The target is a tail assembly protein G domain-containing protein from Vibrionaceae.

Target sequence: MSYLKTKTLTIGDQSFTLSEFTALDRLRDLQYATQYPTLEKPASDASDAEKLEYGIKMETLTLDQVSHSIALSLAHTCQQIEDGSVDALQAMVKEQWPNRSVNEAYEALKALNMPAQVEPSDDKSDESSEAMTLEK

Starting minibinder sequence: QSRKEQIIEFLEEMLQRQLSRIEANHYFLRQLLGGRDDDEDRRQLQKEKEELKEFFAELLKILLKR

Predicted starting complex, target first:
């Protein structure tokens, strides 16, 4: 019996179930981030190539961190690969999931972990309607 | 979908991921460290978000020059 809240997503023709973080998952997620250096932001007068290179580095590190967070969650429930280790799941997310699926999964994981952060986006029409209401 | 629209969509997906990550990190650190003055932390988070948006606006200009 699991005490963790879950959310199931369909990616391609497979189902993946995310769970909220355990207390240990939160520590492991934080620890994973400490292995990456703080990137030095380019000067405002840096070349276009330097700014693009910084953007690529920043995106690479963020994909590593986001995919690791998703893998920690999947490790509680995943049945789609025989090696359910966090490393194997992270590799699957990074190498096999399109950007939109990574982003969707991360937003779902955030909703599981931070219920007070956003009004229920899964009741999406209500919140979207209020945003459009402000626009009317 | 035009090339310009494809570049905008790509950068918006990347920006969304960046904003989501820094928001989540801020939340988890607050939980772990027992909370602090929320106004200062929220202002710092908002500043970081604005800096990211400005940087991605620059990247968009660079990519659209071509």

All structures and binding outcomes here are computed predictions, not laboratory measurements.

## Mutant 1: Q18N+F28W+K65R

The binder with Q18N+F28W+K65R is predicted to match the starting design, which serves as the parent until a mutant improves on it. The shorter N18 keeps hydrogen bonds to target E59 and T62 but no longer reaches M58. W28 still lies against target N113 and exchanges F21 for R26, while R65 preserves the salt bridge to target D48. None of these replacements is carried forward.

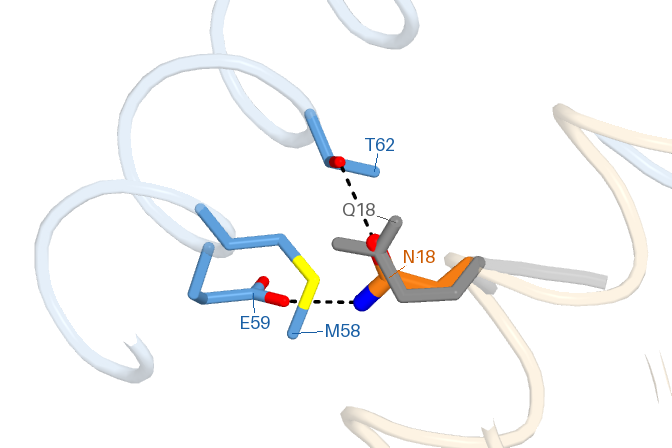
Q18N is shown with the old side chain in gray, the new one in orange, and target M58, E59 and T62 in blue. Dashes in these pictures mark polar contacts in a single prediction; the text follows the consensus of the predictions, so the two can differ.

## Mutant 2: I62T

With I62T, predicted affinity for the target falls. I62, in the binder's second helix, rests against target D48, K51 and L52, whereas threonine reaches only D48. Binder F55 also loses target K51. The smaller, more polar side chain probably covers too little of the nonpolar surface that the leucine and the lysine stem present.

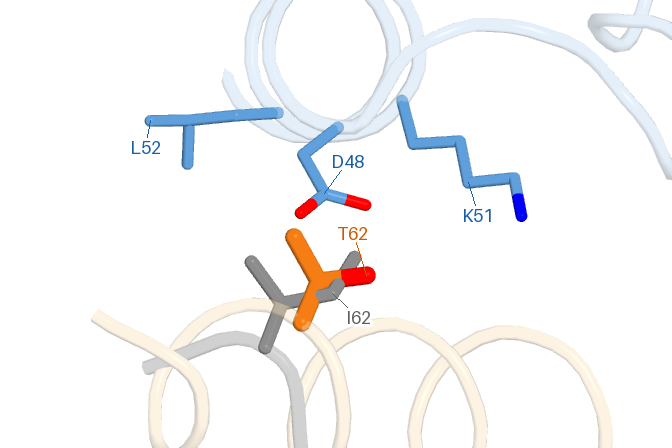
I62T is shown beside target D48, K51 and L52.

## Mutant 3: S20V+E51Q+I62N

With S20V+E51Q+I62N, the binder is expected to rank far below the parent. The mutant cannot be placed reliably on the target, so its contacts are unknown. Valine lacks the hydroxyl that links S20 to target E107, glutamine removes a charge that only grazes target K41, and asparagine puts a polar amide where I62 meets target L52. The last change echoes mutant 2, but the three effects cannot be separated.

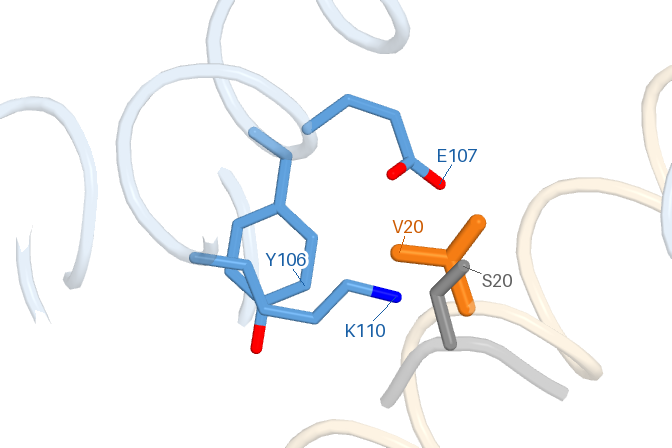
S20V is shown with target Y106, E107 and K110.

## Mutant 4: R17H

In silico, R17H should lower affinity for the target. In the binder's first helix, R17 lies along target T62, V66, V102 and N103 and hydrogen bonds to N99 and N103. Histidine bonds to target E59 and N103 but leaves T62, V66 and V102. Since polar contacts persist, the likelier cost is the lost hydrophobic packing.

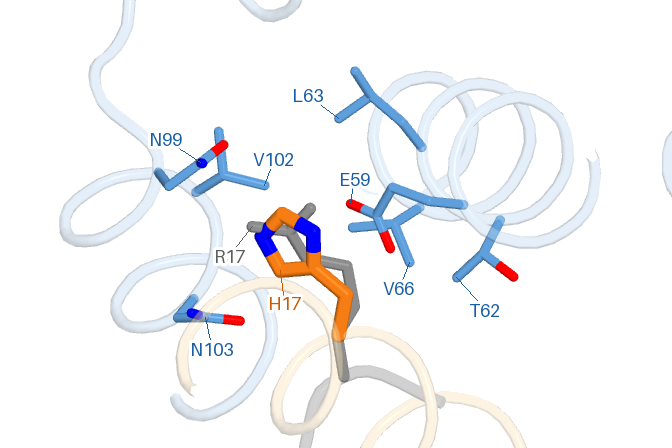
R17H is shown among target E59, T62, V66, N99, V102 and N103.

## Mutant 5: A24R+F55H+R66F

The binder with A24R+F55H+R66F is predicted to underperform the parent. Where A24 touches target K110, arginine forms a salt bridge to D29 and hydrogen bonds to S69 and Y106. H55 keeps target Y54 and M58 but gives up K51 and G55, and F66 only brushes target L52. Binder L52 and F56 also leave target M58. The new polar bonds may not repay the lost packing, though no single replacement can be blamed.

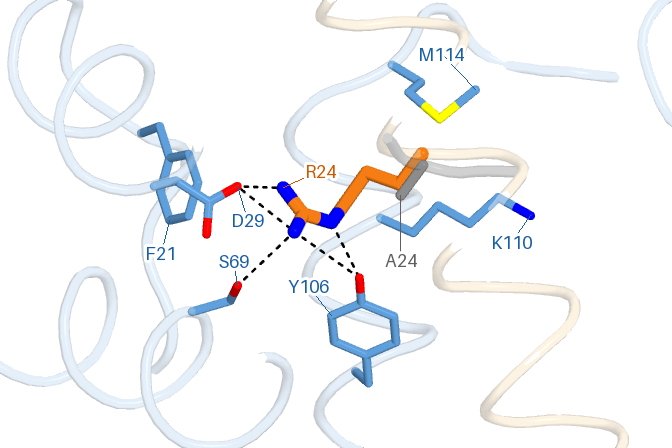
A24R is shown with target D29, S69, Y106 and K110.

## Mutant 6: K65E

With K65E, computed affinity stays where it was. The salt bridge from binder K65 to target D48 gives way to two neighboring negative charges. This pair probably contributes little because it sits at the binder's tail, where side chains can move and water can screen them. The parent keeps K65.

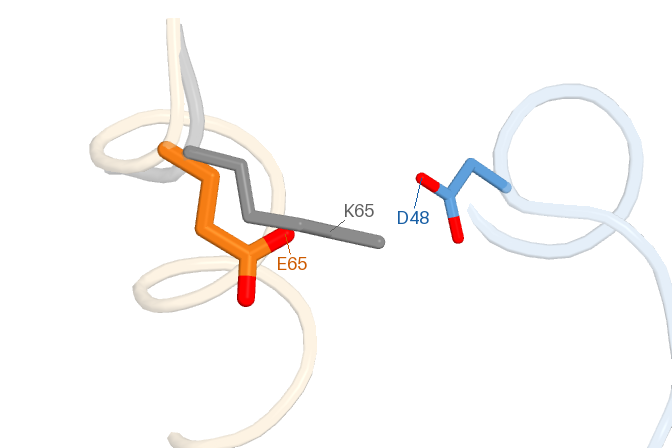
K65E is shown next to target D48.

## Mutant 7: R21Q

With R21Q, the modelled binder ranks alongside the parent. Like arginine, glutamine hydrogen bonds to target T62 and Q65, and its packing shifts from T62 and Q65 to T62 and V66. A positive charge therefore seems unnecessary at this first-helix position, but the replacement is not kept.

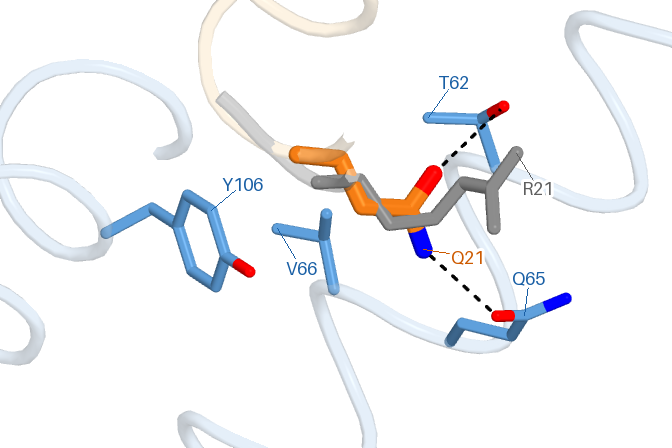
R21Q is shown with target T62, Q65, V66 and Y106.

## Mutant 8: L59N

In silico, L59N should lower affinity. Binder L59 contacts target K51 and L52, while asparagine retains only L52. Binder F55 also loses target K51, and Q18 loses its hydrogen bonds to target T62 and the M58 backbone. As at position 62, one helical turn away, a polar side chain appears ill suited to this patch.

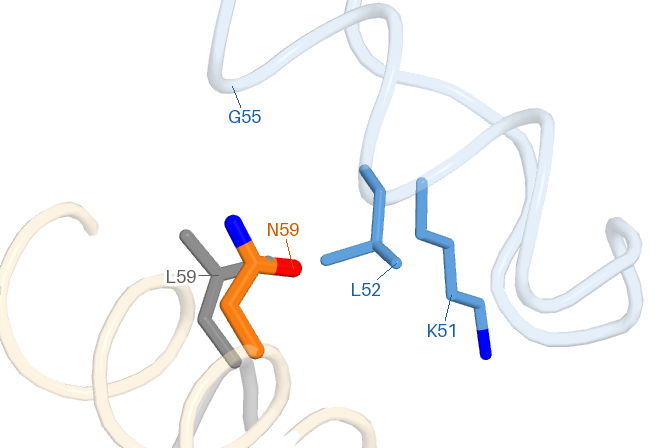
L59N is shown beside target K51, L52 and G55.

## Mutant 9: R17L+S20A+F28W

The binder with R17L+S20A+F28W is predicted to outbind the parent. L17 gives up arginine's side-chain hydrogen bonds but keeps the packing against target T62, V66, V102 and N103, with a backbone hydrogen bond to N103. A20 loses serine's bond to target E107 and rests on Y106, which binder A24 now touches too. W28 again exchanges target F21 for R26.

Leucine plausibly covers the target's valines without the cost of partly burying a charge, although no mutant tests it alone. All three replacements enter the new parent.

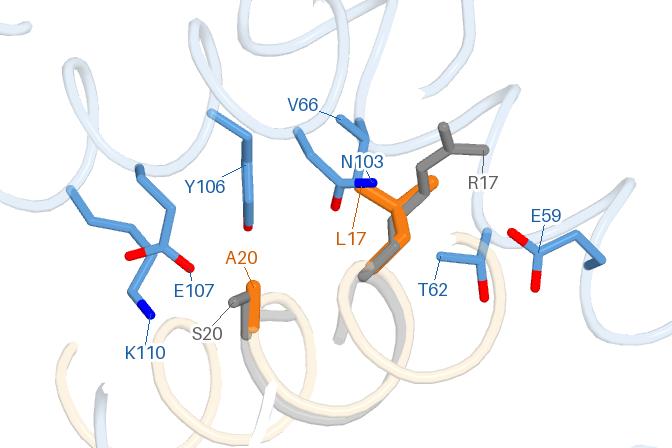
R17L+S20A is shown with target T62, V66, N103, Y106, E107 and K110.

## Mutant 10: R21H

With R21H, predicted affinity rises. In the parent, R21 lies against target T62, Q65 and V66 and hydrogen bonds to Q65. Histidine loses that bond, keeps the packing and adds target Y106. A compact ring seems to fit beside the tyrosine better than a long, flexible chain does. The same replacement is unfavorable at position 17, where it loses packing, so its value depends on the surroundings. This mutant becomes the parent.

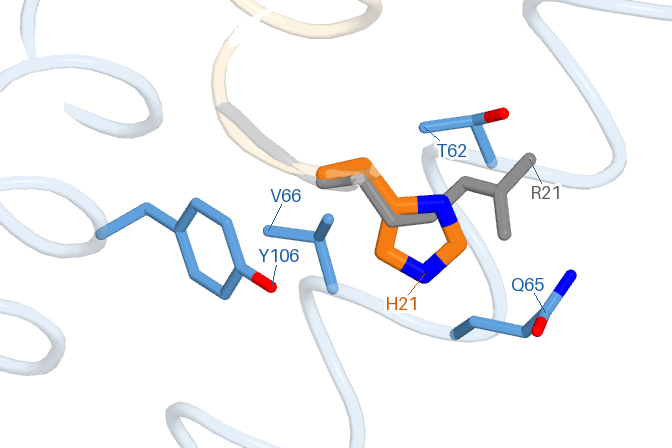
R21H is shown among target T62, Q65, V66 and Y106.

## Mutant 11: E13V+E23D+E58W

With E13V+E23D+E58W, the binder is expected to rank below the parent. V13 keeps its contacts with target N99 and N103, and D23 keeps the salt bridge to target K110. W58 touches target K51 but cannot pair with its charge. Elsewhere, binder L59 loses target K51, and target N103 loses its contact with binder Q16 and its hydrogen bond to the L17 backbone. Any of these losses may contribute.

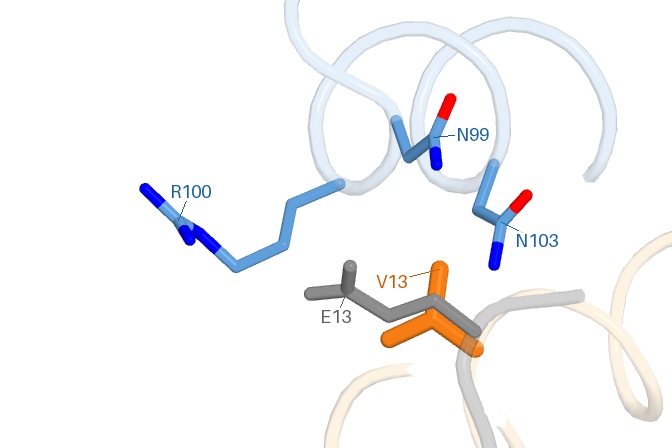
E13V is shown with target N99, R100 and N103.

## Mutant 12: A20S

In silico, A20S should not alter affinity. Restoring serine recovers the hydrogen bond to target E107, while binder L17 slips away from target V102 and Y106. Either small residue appears acceptable, which suggests that S20A is not the main source of the gain in mutant 9. The parent keeps A20.

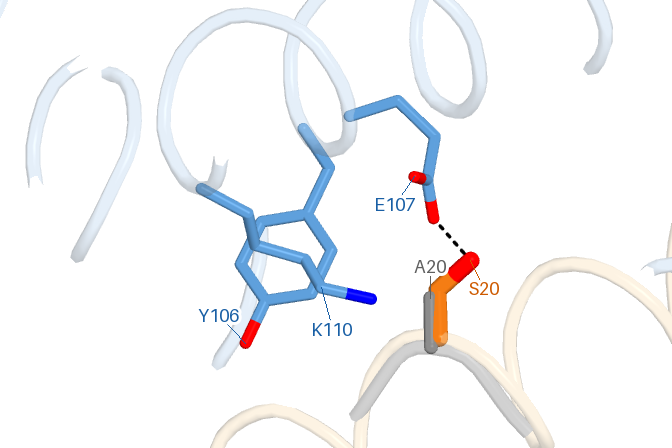
A20S is shown beside target Y106, E107 and K110.

## Mutant 13: Q16E+Q18N+H21R

The binder with Q16E+Q18N+H21R is predicted to underperform the parent. E16 nearly loses contact with target N103, and N18 again falls short of target M58. R21 gains a hydrogen bond to target T62 but leaves Y106. The result agrees with the preference for histidine in mutant 10, although the other two replacements may share the cost.

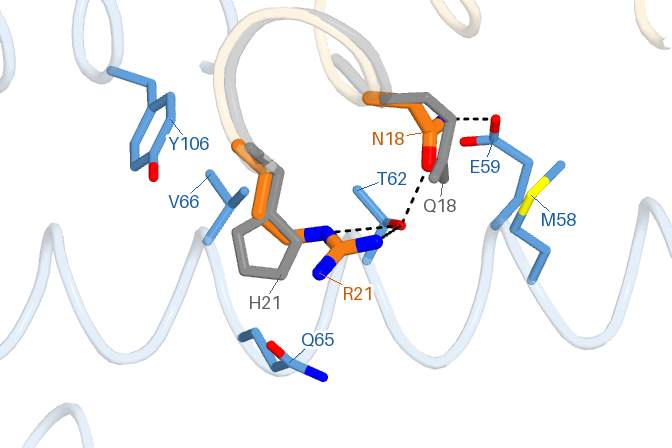
Q18N+H21R is shown with target M58, E59, T62, Q65, V66 and Y106.

## Mutant 14: Y27A

With Y27A, computed affinity holds steady. Removing the ring ends the contact with target M114. Nearby, binder W28 trades target N113 for L30, and binder Q31 meets target P115. Either the tyrosine's contact with this target loop matters little or its neighbors compensate. Y27 stays in the parent.

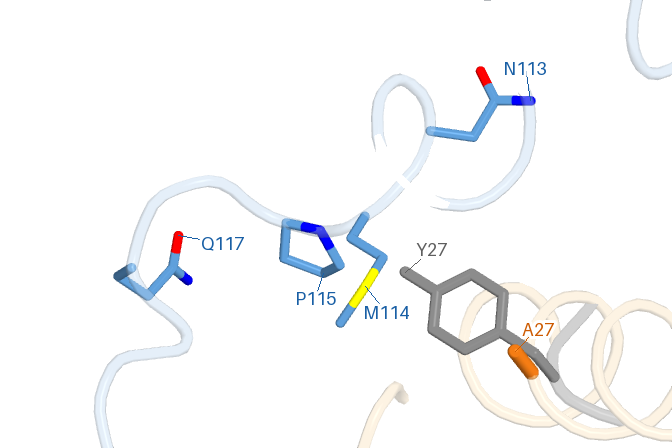
Y27A is shown near target N113, M114 and P115.

## Mutant 15: L17A+E23D+K53F

With L17A+E23D+K53F, the modelled binder ranks below the parent. L17 fits among target T62, L63, V66, V102, N103 and Y106, whereas alanine only skims T62 and N103. D23 retains the salt bridge to target K110. Unlike K53, which has no stable partner, F53 lies along target A131 to L134. A reasonable inference is that packing against this probably flexible tail cannot make up for the vacancy at position 17, though the replacements are not tested separately.

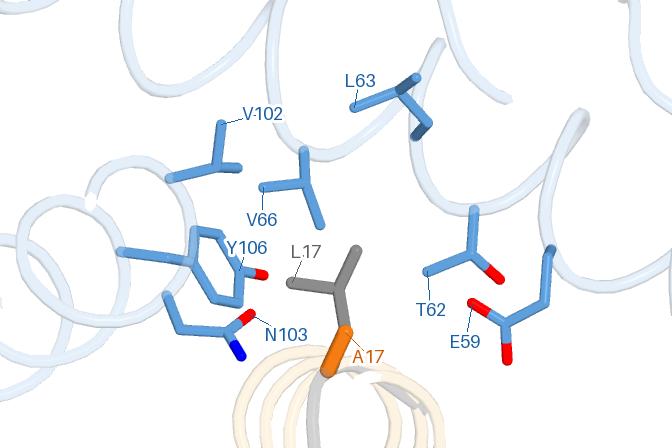
L17A is shown among target T62, L63, V66, V102, N103 and Y106.

## Mutant 16: I8R+Q16E+K65R

In silico, I8R+Q16E+K65R should leave affinity unchanged. R8 loses only a marginal contact with target L134, E16 still touches target N103, and R65 maintains the salt bridge to target D48. The central contacts largely survive, which probably explains the tolerance. The parent is retained.

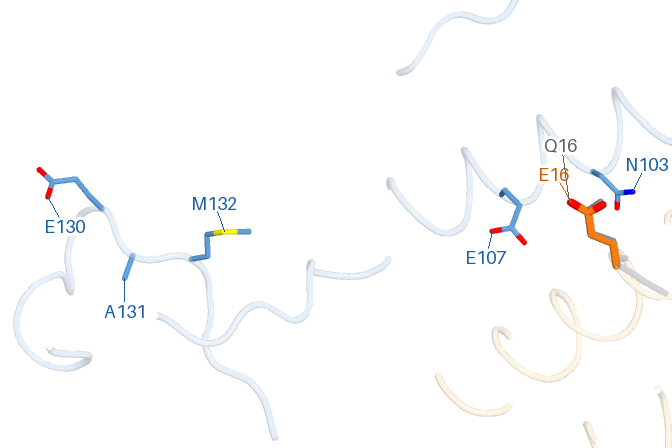
Q16E is shown with target N103, E107 and E130.

## The resulting design

The best design overall is mutant 10, which carries R17L+S20A+R21H+F28W. It is predicted to bind better than the starting design, and its interface is modelled with confidence.

Final sequence: QSRKEQIIEFLEEMLQLQLAHIEANHYWLRQLLGGRDDDEDRRQLQKEKEELKEFFAELLKILLKR

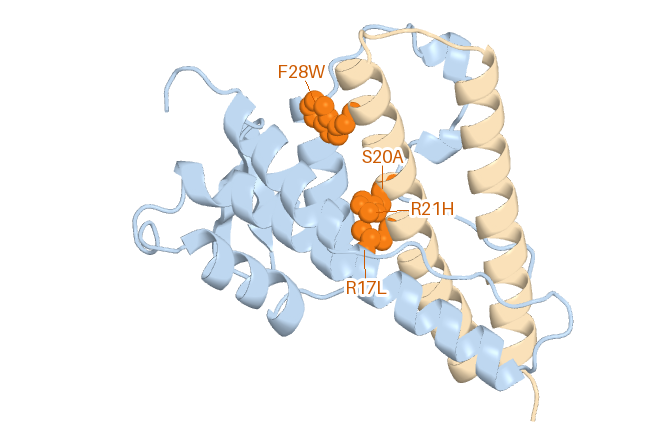
The whole final complex is shown with the target in pale blue, the binder in pale orange, and the side chains that differ from the start as orange spheres.

## What the target asks of a binder

On the binder's first helix, the predictions favor close packing against the surface formed by target T62, V66, V102, N103 and Y106. Position 17 appears to need enough aliphatic length to reach the valines, as leucine has and histidine and alanine do not. Position 21 does best with histidine among the residues tried, and position 20 accepts either alanine or serine.

On the second helix, the predictions favor hydrophobic L59 and I62 against target K51 and L52. Binder F55 over target Y54 and M58, and E58 paired with target K51, also seem worth preserving, though that evidence comes only from combined replacements. Binder positions 27 and 65 are tolerant, and W28 has no demonstrated benefit of its own.

The changes to avoid are those that pull position 17 away from the target's valines or put small polar residues at positions 59 and 62. Across these mutants, the predictions favor keeping that central packing over adding hydrogen bonds, salt bridges or contacts at the edge of the interface.